User: The target is a bacterial DUF4031 domain-containing protein: MAVYVDPIREHPPFHDGNTLWCHMIADTEEELHAMAERIGMRREWYQGDHYDLRPAGRELALAYGAQEMSMRAMARPIG
The starting antibody Fv, numbered sequentially along its heavy (H:) and light (L:) chains, is: VH: QVQLVQSGAEVKKPGSSVKVSCKASGGNFLLSQFSWVRQAPGQGLEWMGGIAPHADSPNYAQKFQGRVTITADESTSTAYMELSSLRSEDTAVYYCAREAIREGSGFEFDIWGQGTMVTVSS VL: DIQMTQSPSTLSASVGDRVTITCRASQSISSALAWYQQKPGKAPKLLIYKASTLESGVPSRFSGSGSGTEFTLTISSLQPDDFATYYCQQAYTGSPTFGGGTKVEIK

A model of the two together, with the target as the first chain:
């Protein structure tokens, strides 16, 4: 079971003005929420299937054991 | 070599507030997560709360909810803890500490500041 | 909150003794248990994390064991530098909690 992050990409600014984000997903919802807690994300920031991470959050997730995944691989349907 | 250097000792009157600073050096501030732990004279360690600066996301122990405010300032690499409505039982040494950053680690603290004595007396 | 109960509160021992300190969690924390050493006037120092992994620079006479709810810190042959107070801490949740401490005193 694993947690994954894709590359940082530029996106239109959201409420806080940030434009650089990646996505964090996992094999299970429980693993996803555990990593989110580990790196200090609030549960209310959950998007229903992922968390959005700023660059430093991505580096923290990797430091705690998240794996890199391409955007193509992350978008692939999972049965 | 990350180091945490805290502000100096303070003497406060009941009902006032104290704000303790914790300056981090030798690391990447946004990759660090900080907690505040206090210790009353002759007593054990008590976690008060922490913050993840990258997400600006403080988390507080229930006992201190409503009296403690924890913040971080990236531009000065400094975390802060402010405790309001002080009472004599808030007399303690206040430590800042950094959560360990390694694969598979839990919420243990590998680096500690030197502590800040706060004395609350009339 | 996960409550941590540490025993004994105080123990007296001589140099060379085997010292055992126990820590009980109010619910399973898997192996997410840390041990700290604290000397008077000093900040705590991390000794052990993940129940049994020694922090770098910690002497091999220190060891930890346990999982779930029961954990043990052992000092195999007490040295003069080891007279201190020891704390366990659950590191399982983002709201960590500490045991009450064990003061190890010279007999």
């Amino acid at each position: 079971m694993a947690v994954y992050v894709d590359p940082i990409r530029e996106h239109p600014p959201f409420h806080d003005g940030n434009t650089l984000w990646c996505h964090m997903i996992a094999d299970t919802e429980e693993e996803l929420h555990a990593m989110a807690e580990r790196i200090g994300m609030r549960r209310e920031w959950y998007q229903g299937d992922h968390y959005d991470l700023r660059p430093a959050g991505r580096e923290l997730a990797l430091a705690y054991g998240a794996q890199e995944m391409s955007m193509r691989a992350m978008a692939r349907p999972i049965g | 070599q990350v180091q945490l250097v805290q502000s100096g000792a303070e003497v406060k009157k009941p009902g006032s507030s104290v704000k303790v600073s914790c300056k981090a050096s030798g690391g990447n501030f946004l990759l660090s997560q900080f907690s505040w732990v206090r210790q009353a004279p002759g007593q054990g360690l008590e976690w008060m709360g922490g913050i993840a600066p990258h997400a600006d996301s403080p988390n507080y122990a229930q006992k201190f909810q409503g009296r403690v405010t924890i913040t971080a300032d990236e531009s000065t690499s400094t975390a802060y803890m402010e405790l309001s409505s002080l009472r004599s039982e808030d007399t303690a040494v206040y430590y800042c500490a950094r959560e360990a950053i390694r694969e598979g680690s839990g919420f243990e603290f590998d680096i500690w500041g030197q502590g800040t004595m706060v004395t609350v007396s009339s | 909150d996960i409550q941590m109960t540490q025993s004994p509160s105080t123990l007296s021992a001589s140099v060379g003794d085997r010292v055992t300190i126990t820590c009980r969690a109010s619910q399973s924390i898997s192996s997410a248990l840390a041990w700290y050493q604290q000397k008077p006037g000093k900040a705590p120092k991390l000794l052990i994390y993940k129940a049994s992994t020694l922090e770098s620079g910690v002497p091999s006479r220190f060891s930890g064991s346990g999982s779930g709810t029961e954990f043990t810190l052992t000092i195999s042959s007490l040295q003069p530098d080891d007279f201190a107070t020891y704390y366990c801490q659950q590191a399982y949740t983002g709201s960590p909690t500490f045991g009450g401490g064990t003061k190890v005193e010279i007999k």

Model: All structures and binding effects discussed here are computed predictions, not measurements.

User: The first design combines H:H54Y, H:S57R, H:A100F and L:G94L. H:H54 hydrogen-bonds to the target's I39 backbone and rests against A56, G57 and L60; H:S57 bonds to the G40 backbone and touches W45. The backbones of H:A100 and L:G94 bond to the target's Y64 and E37, respectively. True or false: these replacements weaken predicted binding.

Model: True, it becomes far weaker, and the model cannot place the binder reliably. Four larger side chains may overcrowd closely fitted sites, though none can be blamed individually. The start remains the running best.

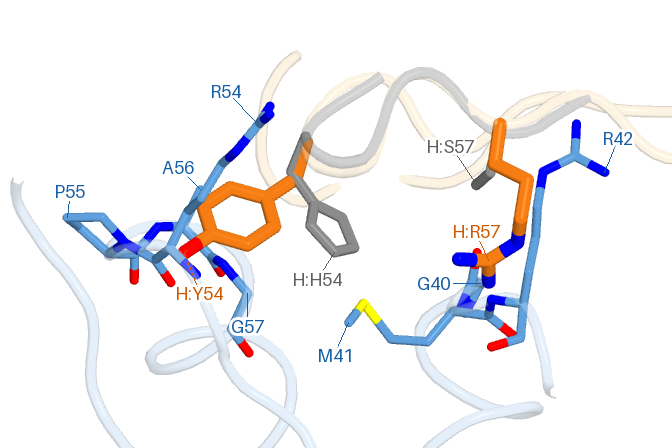
H:H54Y and H:S57R laid onto the starting pose near the target's G40, R42, A56 and G57, with old side chains gray, new ones orange and target residues blue. Here and below, any dashes link polar atoms that lie close in one sampled model; the text follows the consensus of the predictions, so the two can differ.

User: H:E99 forms a salt bridge with the target's R38, and L:G94 has its backbone bond to E37. Would H:E99L with L:G94V likely compromise the binder's hold?

Model: Unlikely; the hold is predicted to tighten, and both carry forward. H:L99 only grazes the target's Y64, while L:V94 rests against E37. H:S105 gains a backbone bond to R38 and H:E103 reaches Y64, although H:H54 leaves L60. The added packing may outweigh the lost salt bridge, but neither replacement is tested alone.

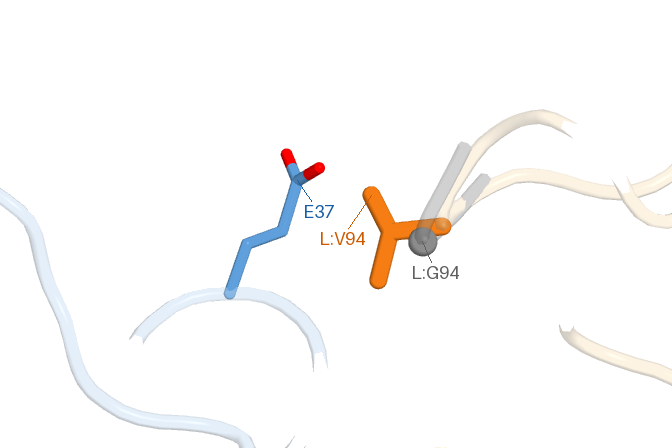
L:G94V beside the target's E37.

User: H:G104, in CDR-H3, just brushes the target's R38 and Y64. Is H:G104E predicted to be better, worse or the same as the running best?

Model: Worse, so glycine stays. The glutamate finds no lasting partner, and H:E103 loses contact with Y64, though H:G106 gains a backbone bond to R38. Glycine's flexibility may let this loop bend into place.

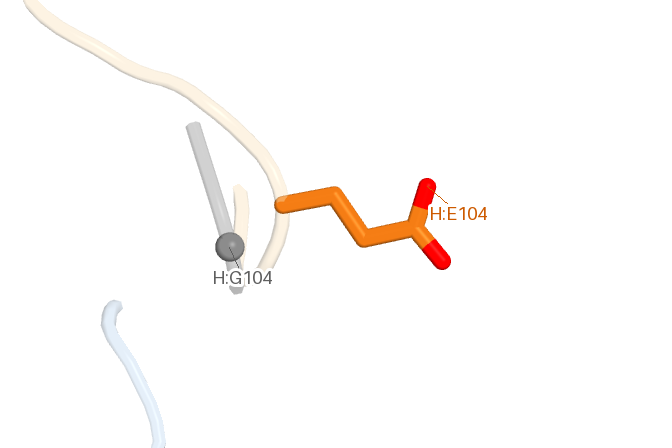
H:G104E, with no target residue near enough to draw.

User: H:S105 bonds to the target's R38 through its backbone. Is it true, as my colleague thinks, that H:S105W binds more poorly in the predictions?

Model: Yes, far more poorly, and it is dropped. The tryptophan merely skims R38, and the backbone bond between H:E103 and the target's A63 also disappears. The bulky ring probably displaces the loop.

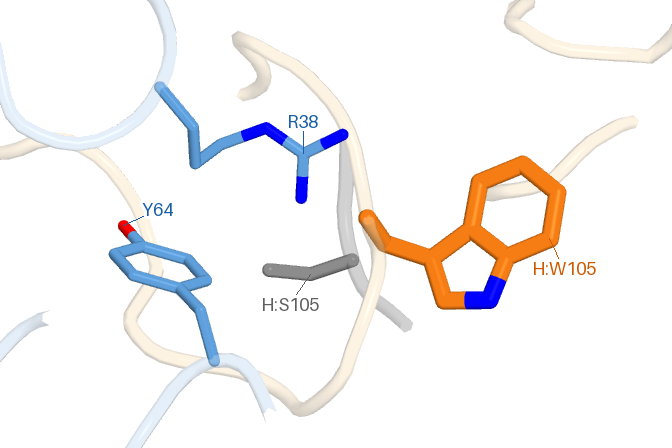
H:S105W near the target's R38 and Y64.

User: H:L31 lies against the target's A56 and E59, H:A100 has its backbone bond to Y64, and H:I101 brushes L60, A63 and Y64. H:E103 bonds backbone to backbone with A63 and contacts Y64 and G65. Should I expect H:L31I, H:A100G, H:I101Y and H:E103Q together to leave binding intact, or change it?

Model: Expect a change for the worse; none is kept. H:I31 and H:G100 preserve their contacts, and H:Y101 settles against L60 and A63, but H:Q103 loses Y64. Farther away, the hydrogen bonds from H:Q33 to the target's G40 and from H:P58 to R42 vanish. Extra local packing may come at the cost of the overall fit.

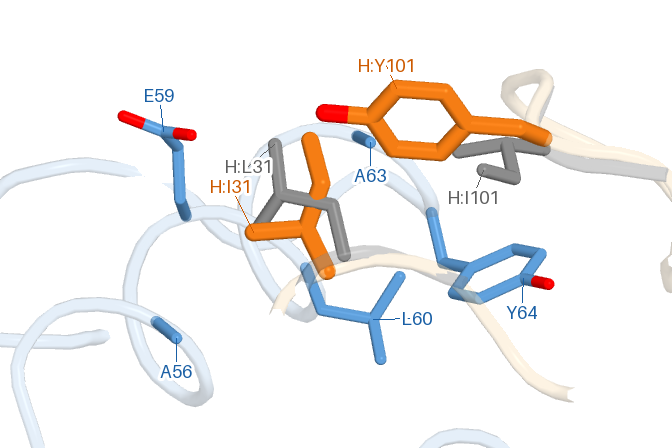
H:L31I and H:I101Y by the target's A56, E59, L60, A63 and Y64.

User: H:L31 still touches the target's A56 and E59, and H:E103 touches A63, Y64 and G65. Give a verdict on H:L31Q with H:E103W: tighter, looser or the same?

Model: Looser, by prediction, so both are set aside. H:Q31 keeps the same neighbors, and H:W103 keeps A63 and G65 but loses Y64. H:A100 and H:G106 gain backbone bonds to R38, yet H:Q33 again loses its G40 bond, which may matter more.

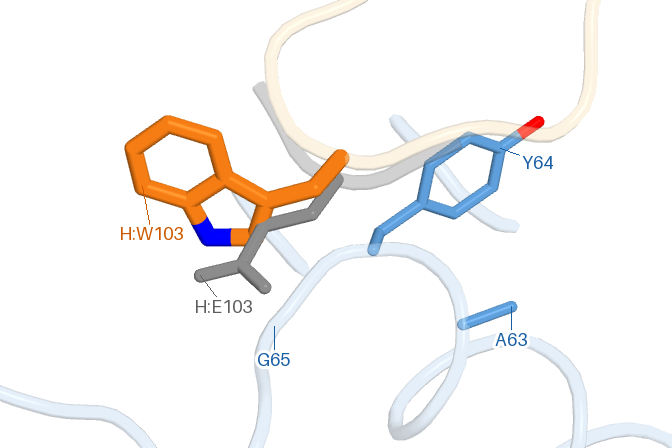
H:E103W alongside the target's A63, Y64 and G65.

User: H:F34, in CDR-H1, has no persistent contact with the target. True or false: H:F34L makes the predicted binding weaker.

Model: False, it becomes stronger, and this design is the new running best. The leucine makes no lasting target contact either, but neighboring H:Q33 gains a hydrogen bond to the target's Y64, and H:H54 regains L60. The effect looks indirect: a smaller side chain may let the nearby loops settle more favorably.

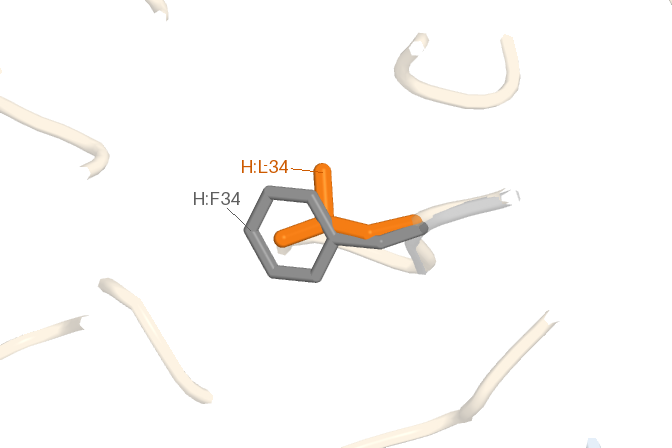
H:F34L, with no target residue within drawing range.

User: H:F107 leans against the target's R38. Would H:F107E likely compromise the hold?

Model: Yes, the predicted hold loosens, so phenylalanine stays. Despite its opposite charge, the glutamate hardly reaches R38, and H:Q33 loses its G40 bond. This arginine seems better served here by a broad aromatic surface than by an acid.

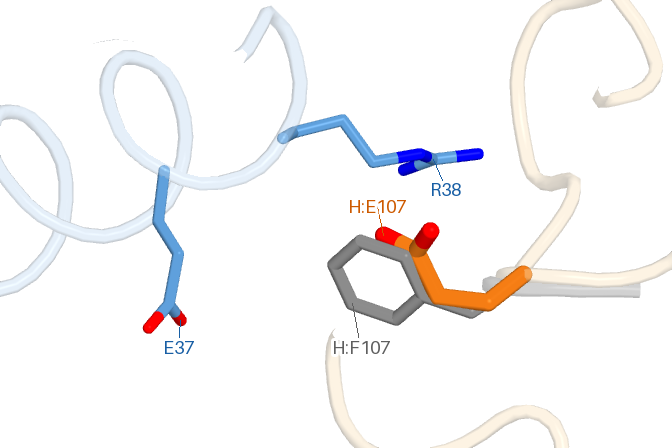
H:F107E near the target's E37 and R38.

User: The H:P58 backbone bonds to the target's R42, while H:E103 lies along A63, Y64 and G65. Is H:P58D with H:E103Q better, worse or the same?

Model: About the same in the predictions, so the running best stands. H:D58 only brushes R42, and H:Q103 retains all of glutamate's contacts. H:H54 adds packing with I39, and H:F107 with E37. Unless the effects cancel, neither the R42 bond nor the charge at H:103 seems essential.

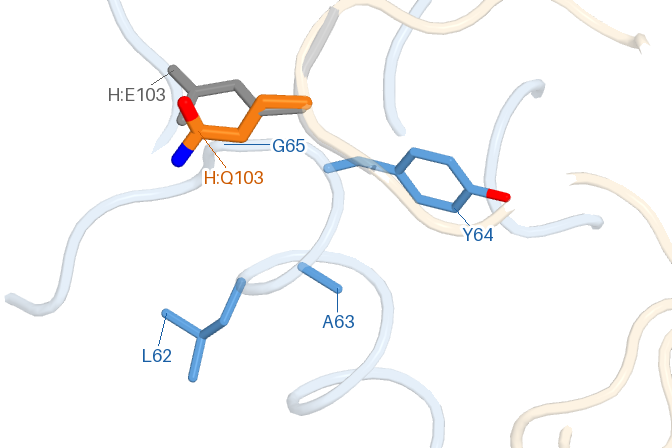
H:E103Q beside the target's L62, A63, Y64 and G65.

User: H:L31 contacts the target's A56 and L60, H:I101 contacts L60, and L:V94 contacts E37. H:Q33 touches I39 and L60 and hydrogen-bonds to Y64 and the backbones of R38 and G40. My colleague thinks combining H:L31F, H:Q33D, H:I101E and L:V94A lowers predicted binding. Is that so?

Model: Yes, greatly; no dependable binding pose emerges, and all are discarded. Aspartate is shorter than glutamine and lacks its hydrogen-bond donor, and two new acids would sit near the target's nonpolar L60. Either could hurt, but the individual effects cannot be separated.

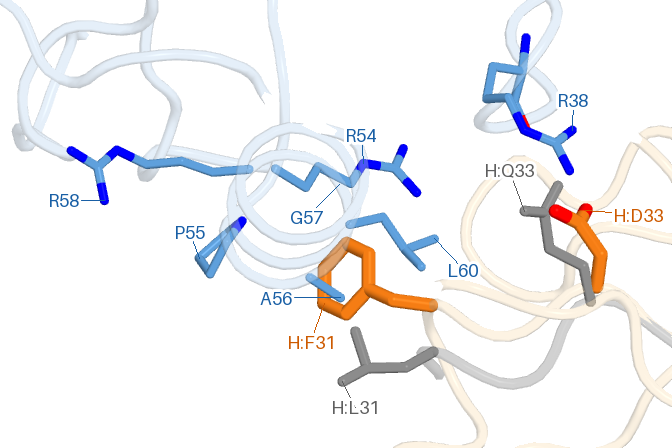
H:Q33D and H:L31F laid onto the running best's pose near the target's R38, A56, G57 and L60.

User: H:L31 meets the target's A56 and L60, H:S57 meets G40 and W45, H:P58 bonds to R42, and H:R102 grazes A63 and Y64. Should I expect H:L31D, H:S57G, H:P58Y and H:R102D to leave binding intact?

Model: Expect it to become far worse, again without a reliable pose, so the running best is unchanged. Putting a charge against A56 and L60 is plausibly costly, as is swapping a rigid proline and its neighbor in CDR-H2, but no single cause is established.

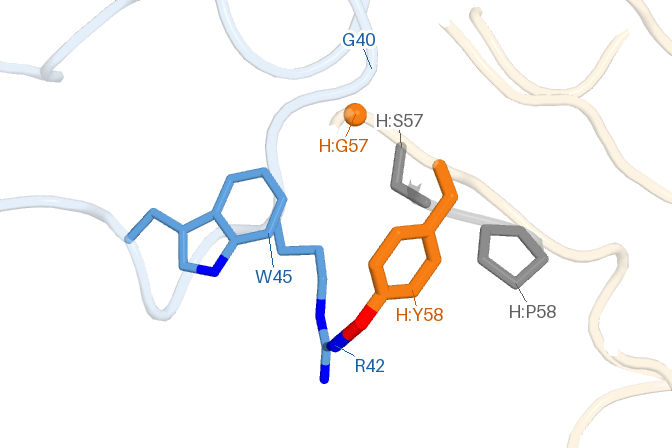
H:P58Y and H:S57G with the target's G40, R42 and W45.

User: H:L99 makes only glancing contact with the target's Y64. What is the verdict on H:L99D: tighter, looser or the same?

Model: Predicted looser, so leucine stays. The aspartate hydrogen-bonds to Y64, and H:I101 gains contact there too, but H:L31 and H:Q33 both leave L60, and H:Q33 loses its G40 bond. Together with the earlier design that removed glutamate here, this suggests that a nonpolar residue suits H:99 better than an acid.

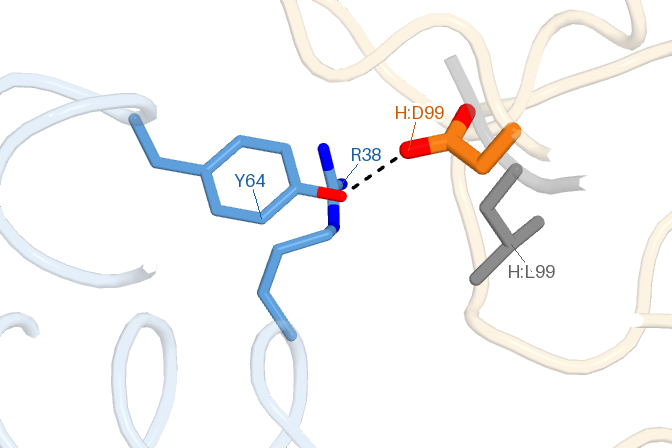
H:L99D near the target's R38 and Y64.

User: H:A55 touches the target's W45, and H:E103 runs along A63, Y64 and G65. The backbones of H:P58 and H:S105 bond to R42 and R38, respectively. True or false: H:A55V, H:P58A, H:E103P and H:S105A together weaken predicted binding.

Model: False, it strengthens, and all four carry forward. H:V55 stays against W45, while H:A105 keeps the R38 bond and adds contact with Y64. H:A58 and H:P103 only skim their former partners, and H:S57 loses its G40 bond. However, H:G104 now bonds backbone to backbone with Y64, H:L31 reaches E59, and H:F107 reaches E37. Proline may set CDR-H3 in a shape that fits around Y64, though the credit belongs to the group.

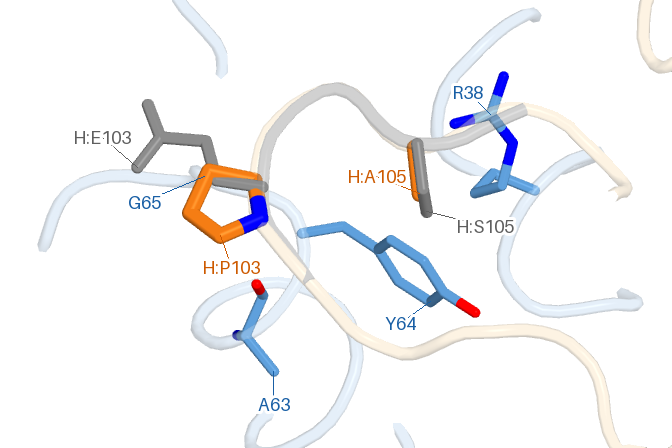
H:E103P and H:S105A beside the target's R38, A63, Y64 and G65.

User: L:A32, in CDR-L1, has no regular contact with the target. Would L:A32L likely compromise the hold?

Model: Unlikely; the predicted hold stays about the same, and the replacement is not adopted. Leucine also fails to engage the target, presumably because the site is too distant.

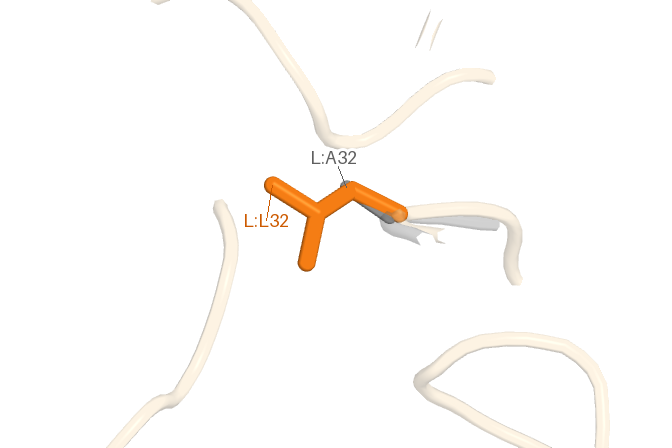
L:A32L, with no target residue close enough to show.

User: L:S95, in CDR-L3, likewise has no lasting target contact. Is L:A32L with L:S95L better, worse or the same?

Model: Predicted to be about the same, so neither is kept. Both leucines lack a consistent target partner, so their extra nonpolar surface apparently goes unused.

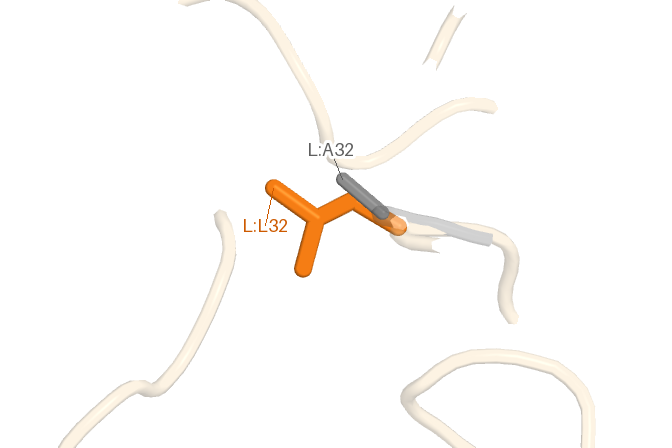
L:A32L in the paired design, with no target residue near enough to appear.

User: Which design is best overall, and what does this target want from a binder?

Model: The best carries H:F34L, H:A55V, H:P58A, H:E99L, H:E103P, H:S105A and L:G94V. It is predicted to bind far better than the start, with a confidently modelled interface: VH: QVQLVQSGAEVKKPGSSVKVSCKASGGNFLLSQLSWVRQAPGQGLEWMGGIAPHVDSANYAQKFQGRVTITADESTSTAYMELSSLRSEDTAVYYCARLAIRPGAGFEFDIWGQGTMVTVSS VL: DIQMTQSPSTLSASVGDRVTITCRASQSISSALAWYQQKPGKAPKLLIYKASTLESGVPSRFSGSGSGTEFTLTISSLQPDDFATYYCQQAYTVSPTFGGGTKVEIK

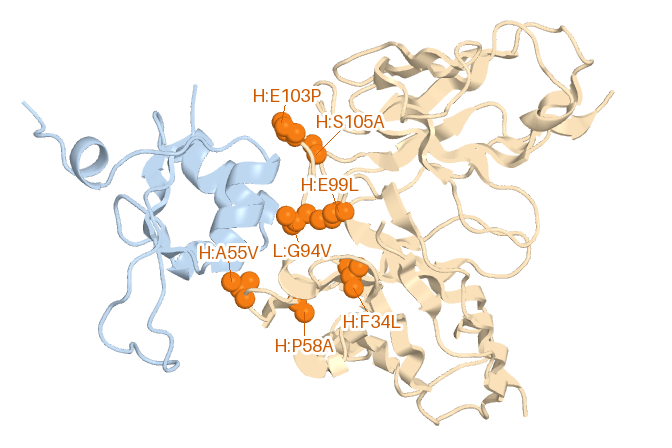
The whole final complex, with the target pale blue, the binder pale orange and side chains that differ from the start as orange spheres.

The predictions favor a mostly nonpolar surface held in place by hydrogen bonds, largely involving backbones. H:Q33 bonds to the target's R38 and G40 backbones and to Y64; every design that keeps a pose but loses this G40 bond fares worse. H:H54 bonds to I39 and R54. Around these polar anchors, H:L30, H:L31 and H:I101 cover the target helix spanning A56 to Y64, H:V55 meets W45, and L:V94 meets E37.

In CDR-H3, the predictions favor glycine at H:104, a small residue at H:105 and phenylalanine at H:107, fitting around the target's R38 and Y64. Leucine is preferred at H:34 and H:99, probably for indirect reasons. They argue against bulk at H:105 and acids at H:99, H:104 or H:107, even with R38 nearby, and show no benefit from leucines at L:32 and L:95.